The site on this Bacteroidota cupin asks an antibody to handle two kinds of chemistry at once: a loop crowded with acidic and basic side chains lies right beside a patch of aromatic and aliphatic ones. Our binder is an antibody Fv. Every structure here is computed, and every change in binding is a prediction rather than a measurement.

The target is: MLIFDSERCDRTLFTGNAYNTGLVDADSVFTTAVGNVYFEPGARSNWHSHPAGQILIITDGVGYHQIEGRPVEIIKKGDVIKCPPNVRHWHGASADVGLQQLYIVPNTEKGIVNWNEAVTDKLYKSVQ

The starting Fv is: VH: QITLKESGPTLVKPTQTLTLTCTFSGYSISTGSSRSSWIRQPPGKALEWLASILEFNYKVYNPSLKSRLTVTKDTSKNQVVLTMTNMDPVDTATYYCARPGSGGFAYWGQGTLVTVSS VL: DIQMTQSPSSLSTSVGDRVTITCRASQDVDRFLAWYQQKPGKAPKLLIYDITTLESGVASRFSGSGSGTDFTFTISSLQPEDVATYFCQQSSNTTVTFGQGTKLEIK

Modelled complex:
């Protein structure tokens, strides 16, 4: 369930419908970006990395997170995930239940995100 | 109703830096994605994309112009700013700001003609 | 660097005629293909996105088709107000490329 007014994410960066709400826009005083993303069931991000890392706080639902080269992890309400700098990863909702998450990107002067290719249906369905 | 309006100088001398501002109305760039783009059109010629701000303040630039372009946002004024350095007469064009809807660029400003000459 | 090649460059036809304009991408653009109408002195107007989806408020005589690298824009029955330049646009890899445009006139 959406908590904030949101906007549908760019479909070249997400598979399925995901909705983003920016809460803190990084600046010279607050070098941190904070926002909320809701993923509809089946939706997920492309592979991507963060030069300064990313923190995800799962506030509702069930989803998946994968660091490249590691098994997919199930993530759910109450989980906190720290994504190391410059590591490719993806995250999204499970096939049957949406995922609500806060994201926090620190030290934004180092860069926020580098987007890569979409997560294939084959990879996504291998989790189920 | 979402509207966009470009503002800035209409005449610039060669080598000067152009600064253009896109002001949004009916849409807040501070609370959602700041998805916006700058696109120019030389008189009688094709549209040329310059730069975009995408989700998470992710900035993408036309590779052929990247060294000359900077886009920033000023959420306190609900504006996006384009800076283009080292202007040349070939850069004479109408400059548009635009924003995507469900796909494609659904929202465009009226455009501003920038002439580069001595 | 995805190039968009559009044809024909100009077209003159009669009210009521079927109009077809094609656009070819230098590489697969998936479904991230849009069509625009631009009248002199005006900003472009989005007609179609995702190859086939009509933008809200756009007349049903406009349609799009194709896949991968080859795309077609059609006006089923040309109307006087359709005199404009039409062009395609891709955004498949976060960069944006426009076709050169097709100037449509009524003879």

Numbering runs sequentially along each chain and follows no antibody scheme. At the outset, heavy-chain Y27, S33, R35 and R99 converge on target E7, while light-chain F32 and D50 hold target R11. CDR-H2 spans the boundary, reaching from target D10 to Y103 and W115. Each mutant is built on the best design so far, the incumbent, and compared with it.

We begin with heavy-chain S102D + light-chain T95P. The serine, in CDR-H3, hydrogen-bonds to target R11 through its backbone; the threonine, in CDR-L3, has no lasting contact with the target. For this binder, the pair is predicted to hinder binding, and the starting design stays. The mutant cannot be placed reliably on the target. Proline may distort CDR-L3, but this comparison cannot separate the two swaps.

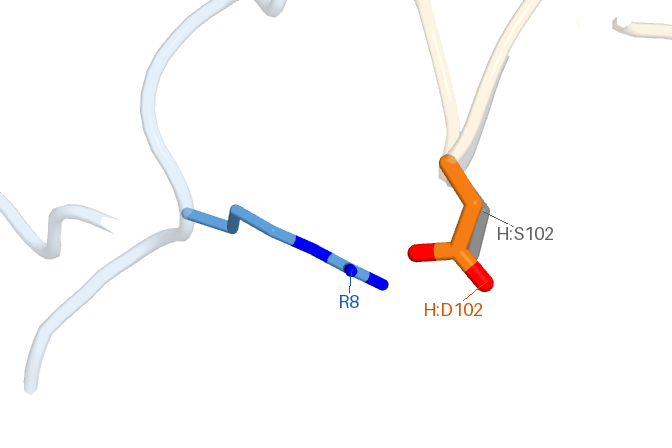
Heavy-chain S102D near target R8, with the mutant laid onto the earlier pose, the old side chain gray, the new one orange and the target blue. Dashes in these pictures mark polar contacts in a single prediction; the description keeps to bonds found in a majority of the models.

Next comes heavy-chain N57Q+Y58W+S102D. In CDR-H2, N57 grazes target I112 and Y58 rests on target V113 and W115, while S102 has its backbone bond to target R11. Computationally, this mutant binds favorably compared with the incumbent and takes its place.

The longer glutamine lies against target D25 and I112 and hydrogen-bonds to the backbone of target A26. Tryptophan keeps the tyrosine's partners and adds target L13, which light-chain T94 now also meets. The aspartate retains the backbone bond and forms a salt bridge with target R8. Broader coverage of the site probably explains the gain, though no single swap can claim it.

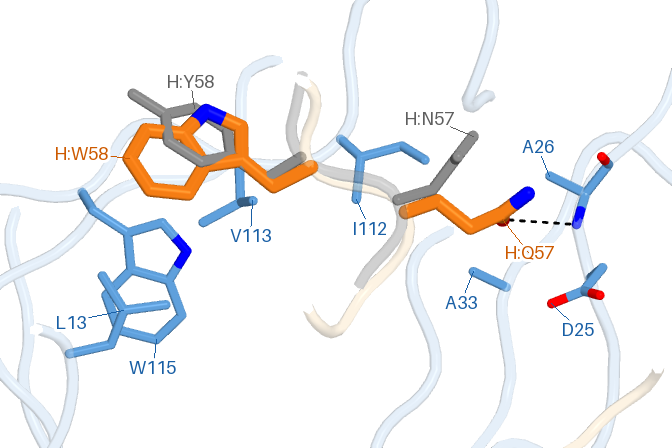
Heavy-chain N57Q+Y58W among target L13, D25, A26, I112, V113 and W115.

Heavy-chain D102N puts an amide in place of the carboxylate that pairs with target R8, on a residue whose backbone also bonds to target R11. Carrying it, the binder forms a predicted interaction that about matches the incumbent's, so D102 is kept. The asparagine only brushes target R8, and both polar links are gone. I infer that they are worth little on balance, perhaps because pairing charges means giving up their hydration.

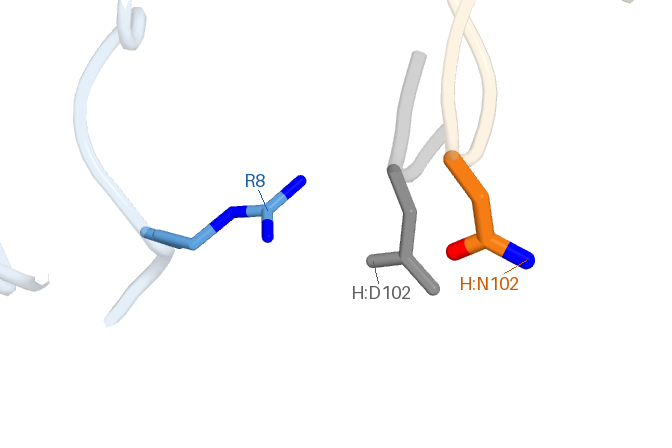
Heavy-chain D102N beside target R8.

Back in CDR-H2, consider heavy-chain E55M. The glutamate lies against target C9 and D10, hydrogen-bonding to the latter's backbone while sitting near its negative charge. Per the model, this swap probably enhances recognition of the target by a large margin, and the mutant becomes the incumbent.

Methionine takes up different neighbours, target F14, N20 and Y103. The likely benefit is twofold: repulsion between acids disappears, and a flexible nonpolar chain settles against aromatic rings. The surroundings adjust too. Heavy-chain R35 gains a hydrogen bond to target T12 and the heavy-chain S34 backbone gains one to target E7, while heavy-chain S33 loosens its hold on that glutamate and heavy-chain F56 leaves target F14.

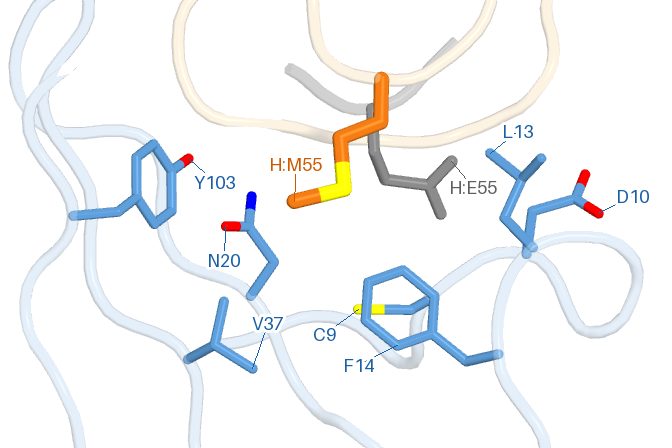
Heavy-chain E55M with target C9, D10, F14, N20 and Y103.

Now take heavy-chain F56I + light-chain S91Y. The phenylalanine nestles among target A33, Y103, V105, I112, V113 and W115, and the CDR-L3 serine skims target T12. With these swaps, the binder is expected to hold the target far more loosely, and neither is kept. No dependable binding geometry emerges. Isoleucine might fit the hydrophobic patch poorly, or tyrosine might crowd the target loop.

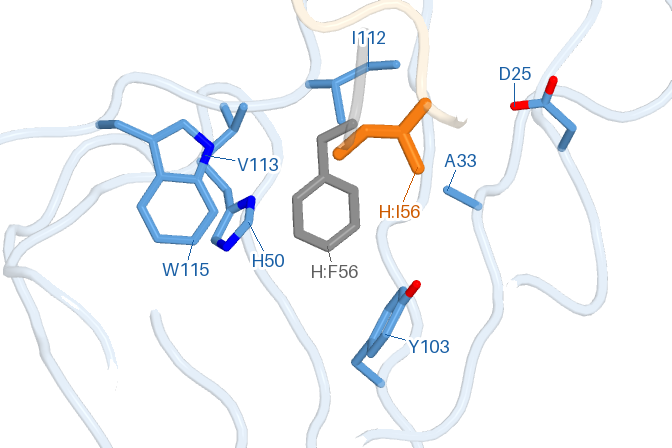
Heavy-chain F56I laid onto the earlier pose, among target A33, Y103, I112, V113 and W115.

Another mutant combines heavy-chain S33K+S34Y with light-chain R31K. Both CDR-H1 serines make backbone hydrogen bonds to target E7, and S33 also touches target N20. The CDR-L1 arginine sits near the like charge of target R11. For this binder, the combination greatly hinders predicted binding, and the incumbent stands.

The Fv shifts on the target. Heavy-chain K33 only grazes target D5 and E7, the tyrosine finds no stable partner, and the light-chain lysine preserves the charge conflict. Heavy-chain Y27, R35 and L54 lose contacts with target E7, T12 and L13, respectively. Possibly CDR-H1 cannot seat these two larger side chains together.

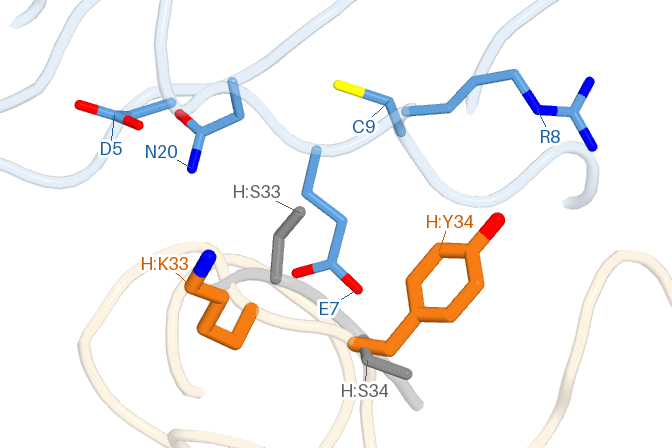
Heavy-chain S33K+S34Y with target D5, E7, R8, C9 and N20.

Light-chain D50Y+S92Q replaces the CDR-L2 aspartate that pairs with target R11 and a CDR-L3 serine in marginal contact with target T12. Computationally, the mutant binds very unfavorably compared with the incumbent and is set aside. Its placement is too uncertain to read contacts from. Losing the salt bridge is the natural suspect, especially with light-chain R31 still near target R11, but the glutamine may contribute.

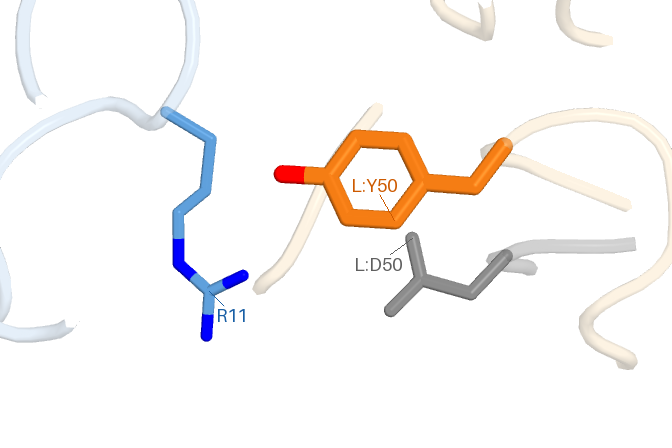
Light-chain D50Y beside target R11.

Light-chain T94A trims a CDR-L3 residue that now lightly touches target T12 and L13. Carrying it, the binder forms a modelled interaction weaker than the incumbent's, so threonine stays. Alanine retains only the glancing contact with target T12. Farther off, heavy-chain W58 loses target V113, and heavy-chain framework K73 loses its salt bridge to target D25. The local contacts hardly explain the result; threonine may help set how the whole Fv sits.

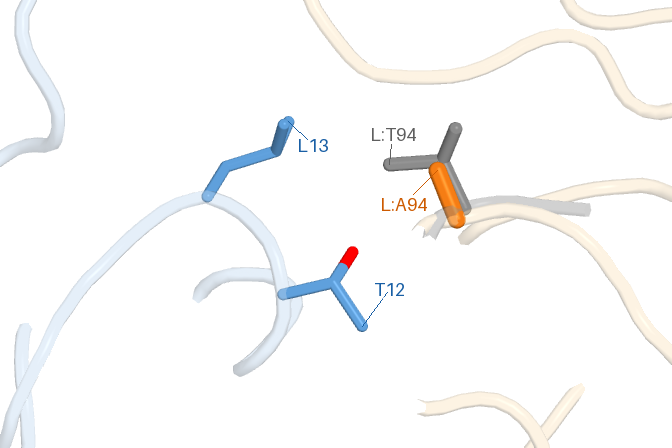
Light-chain T94A near target T12 and L13.

Heavy-chain L54F+F56L exchanges a leucine and a phenylalanine within CDR-H2. The old leucine lies on target D10 and L13, and the old ring occupies the patch around target Y103, I112 and W115. Per the model, the exchange probably enhances recognition, and both swaps pass into a new incumbent.

Heavy-chain F54 keeps the same partners, while L56 contacts a smaller set, target Y103, I112 and V113. Heavy-chain S33 regains packing against target E7 and adds a hydrogen bond to the backbone of target N20. Redistributing the bulk may let both heavy-chain loops sit better, though we cannot tell which swap matters more.

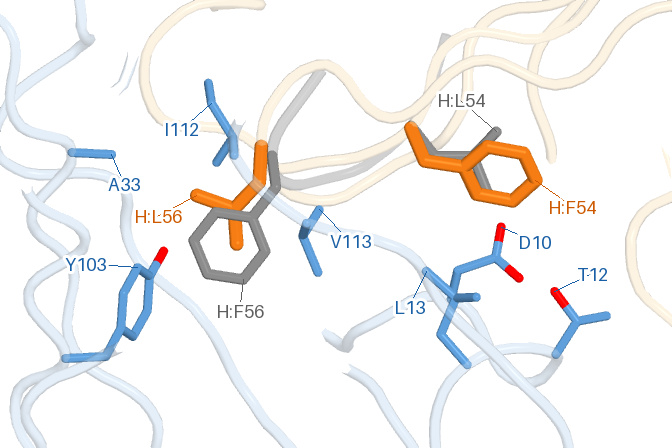
Heavy-chain L54F+F56L with target D10, L13, Y103, I112 and V113.

Then we have heavy-chain T31L+S33D+W58F. The CDR-H1 threonine bonds backbone to backbone with target G22, the serine engages target E7 and N20, and the tryptophan covers target L13, V113 and W115. As for this trio, the prediction is much looser binding, and the incumbent remains.

The Fv moves, leaving the leucine without a steady partner, the aspartate just reaching target P41, and the phenylalanine on a different surface, target S6, Y19 and Y38. Heavy-chain Q57 also leaves target I112. An acid introduced beside target E7 could drive the displacement, but that swap is not tested alone.

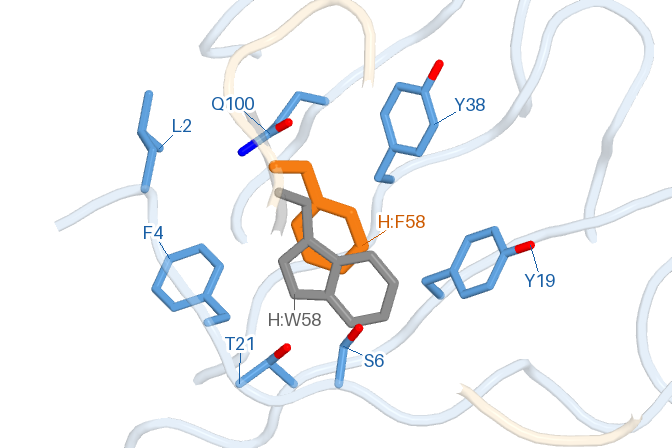
Heavy-chain W58F near target S6, Y19 and Y38, with the old binder laid onto the new pose.

Heavy-chain S34R+W58Y alters a serine that by now scarcely reaches target E7, along with the same tryptophan over target L13, V113 and W115. For this binder, the pair is predicted to be roughly binding-neutral, and it is not carried forward. Arginine forms a salt bridge with target E7 and bonds to the backbone of target R8, but also approaches that residue's positive charge. Tyrosine gives up target L13. Gains and losses may cancel; in any case, heavy-chain position 34 appears able to accept a long side chain.

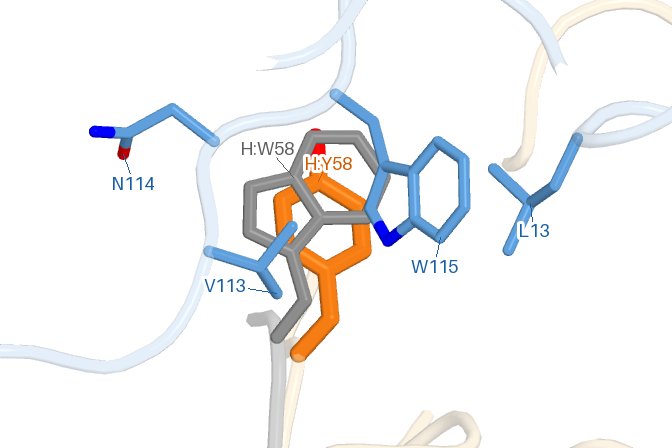
Heavy-chain W58Y with target L13, V113, N114 and W115.

Heavy-chain L56I substitutes an isomer for the leucine lying against target Y103, I112 and V113. Computationally, this mutant binds far less favorably than the incumbent, so leucine is retained. Isoleucine touches the same residues, while neighbouring heavy-chain Q57 trades target I112 for hydrogen bonds to target D25 and the A26 backbone. Those contacts do not account for so large a loss. My inference is that branching at the beta carbon suits this position poorly: phenylalanine and leucine both branch farther out, and both mutants with isoleucine here fare badly.

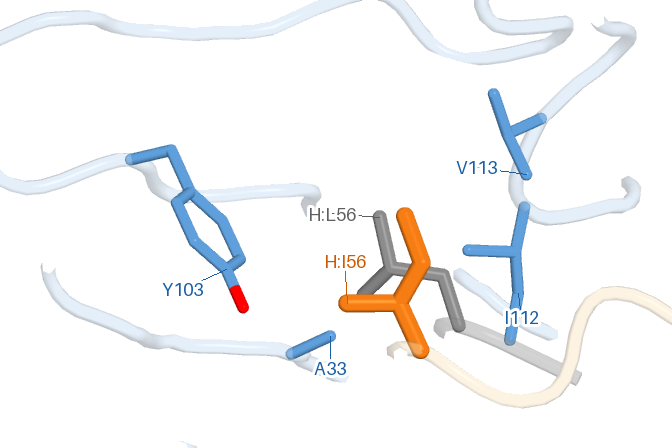
Heavy-chain L56I among target A33, Y103, I112 and V113.

Heavy-chain F54N+Q57V+W58Y changes the ring on target D10 and L13, the glutamine on target I112, and the indole on target L13, V113 and W115. Carrying these swaps, the binder is predicted to interact far more weakly than the incumbent, which stays. There is no trustworthy pose to inspect. Tyrosine at heavy-chain position 58 has been tolerated in other company, so I suspect the other swaps, or the combined withdrawal of nonpolar surface from target L13.

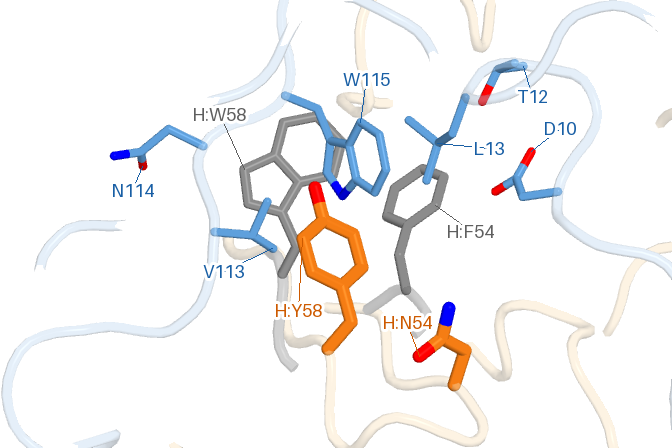
Heavy-chain F54N+W58Y with target D10, L13, V113 and W115.

Light-chain R31Y+T95P replaces the arginine near target R11 and the CDR-L3 threonine that had no persistent contact at the start. Per the model, the pair probably impairs recognition severely, and the incumbent is unchanged. The mutant settles into no convincing orientation. Any relief of charge repulsion seems to be outweighed. Both mutants containing this proline lose ground, which hints at a distorted loop without clearing the tyrosine.

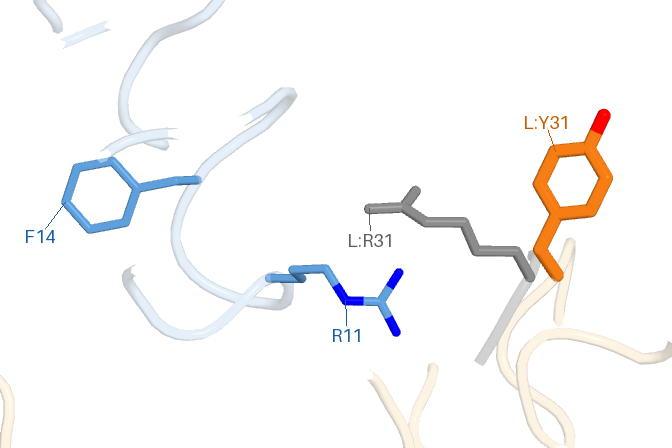
Light-chain R31Y laid onto the earlier pose, near target R11 and F14.

The best design overall therefore carries heavy-chain L54F+E55M+F56L+N57Q+Y58W+S102D, with the light chain untouched. It is predicted to bind far better than the start, through a confidently modelled interface.

Its sequence is: VH: QITLKESGPTLVKPTQTLTLTCTFSGYSISTGSSRSSWIRQPPGKALEWLASIFMLQWKVYNPSLKSRLTVTKDTSKNQVVLTMTNMDPVDTATYYCARPGDGGFAYWGQGTLVTVSS VL: DIQMTQSPSSLSTSVGDRVTITCRASQDVDRFLAWYQQKPGKAPKLLIYDITTLESGVASRFSGSGSGTDFTFTISSLQPEDVATYFCQQSSNTTVTFGQGTKLEIK

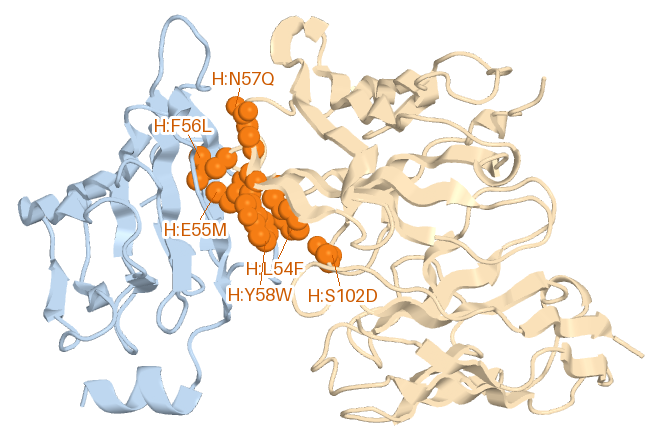
The whole final complex, with the target pale blue, the binder pale orange and the side chains that differ from the start as orange spheres.

What the predictions favor against this cupin is a largely nonpolar CDR-H2 of the appropriate shape. The clearest preference is for methionine over glutamate at heavy-chain position 55, reaching target F14 and N20 and removing an acid from beside target D10. Around it, heavy-chain F54 and L56, favored as a pair, cover target L13, Y103, I112 and V113. Heavy-chain Q57 meets target I112, and a large aromatic at position 58, tryptophan or perhaps tyrosine, lies against target W115.

Along the charged loop, the favored design keeps complementary polar partners: heavy-chain Y27, S33 and R99 for target E7, heavy-chain R35 for target D10 and T12, and light-chain D50 for target R11, with light-chain F32 packed alongside. Heavy-chain position 102 takes aspartate or asparagine about equally. The predictions argue directly against isoleucine at heavy-chain 56 and alanine at light-chain 94. More tentatively, since these swaps came with others, they discourage a charged residue at heavy-chain 33, a small polar one at heavy-chain 54, loss of the acid at light-chain 50, and proline at light-chain 95.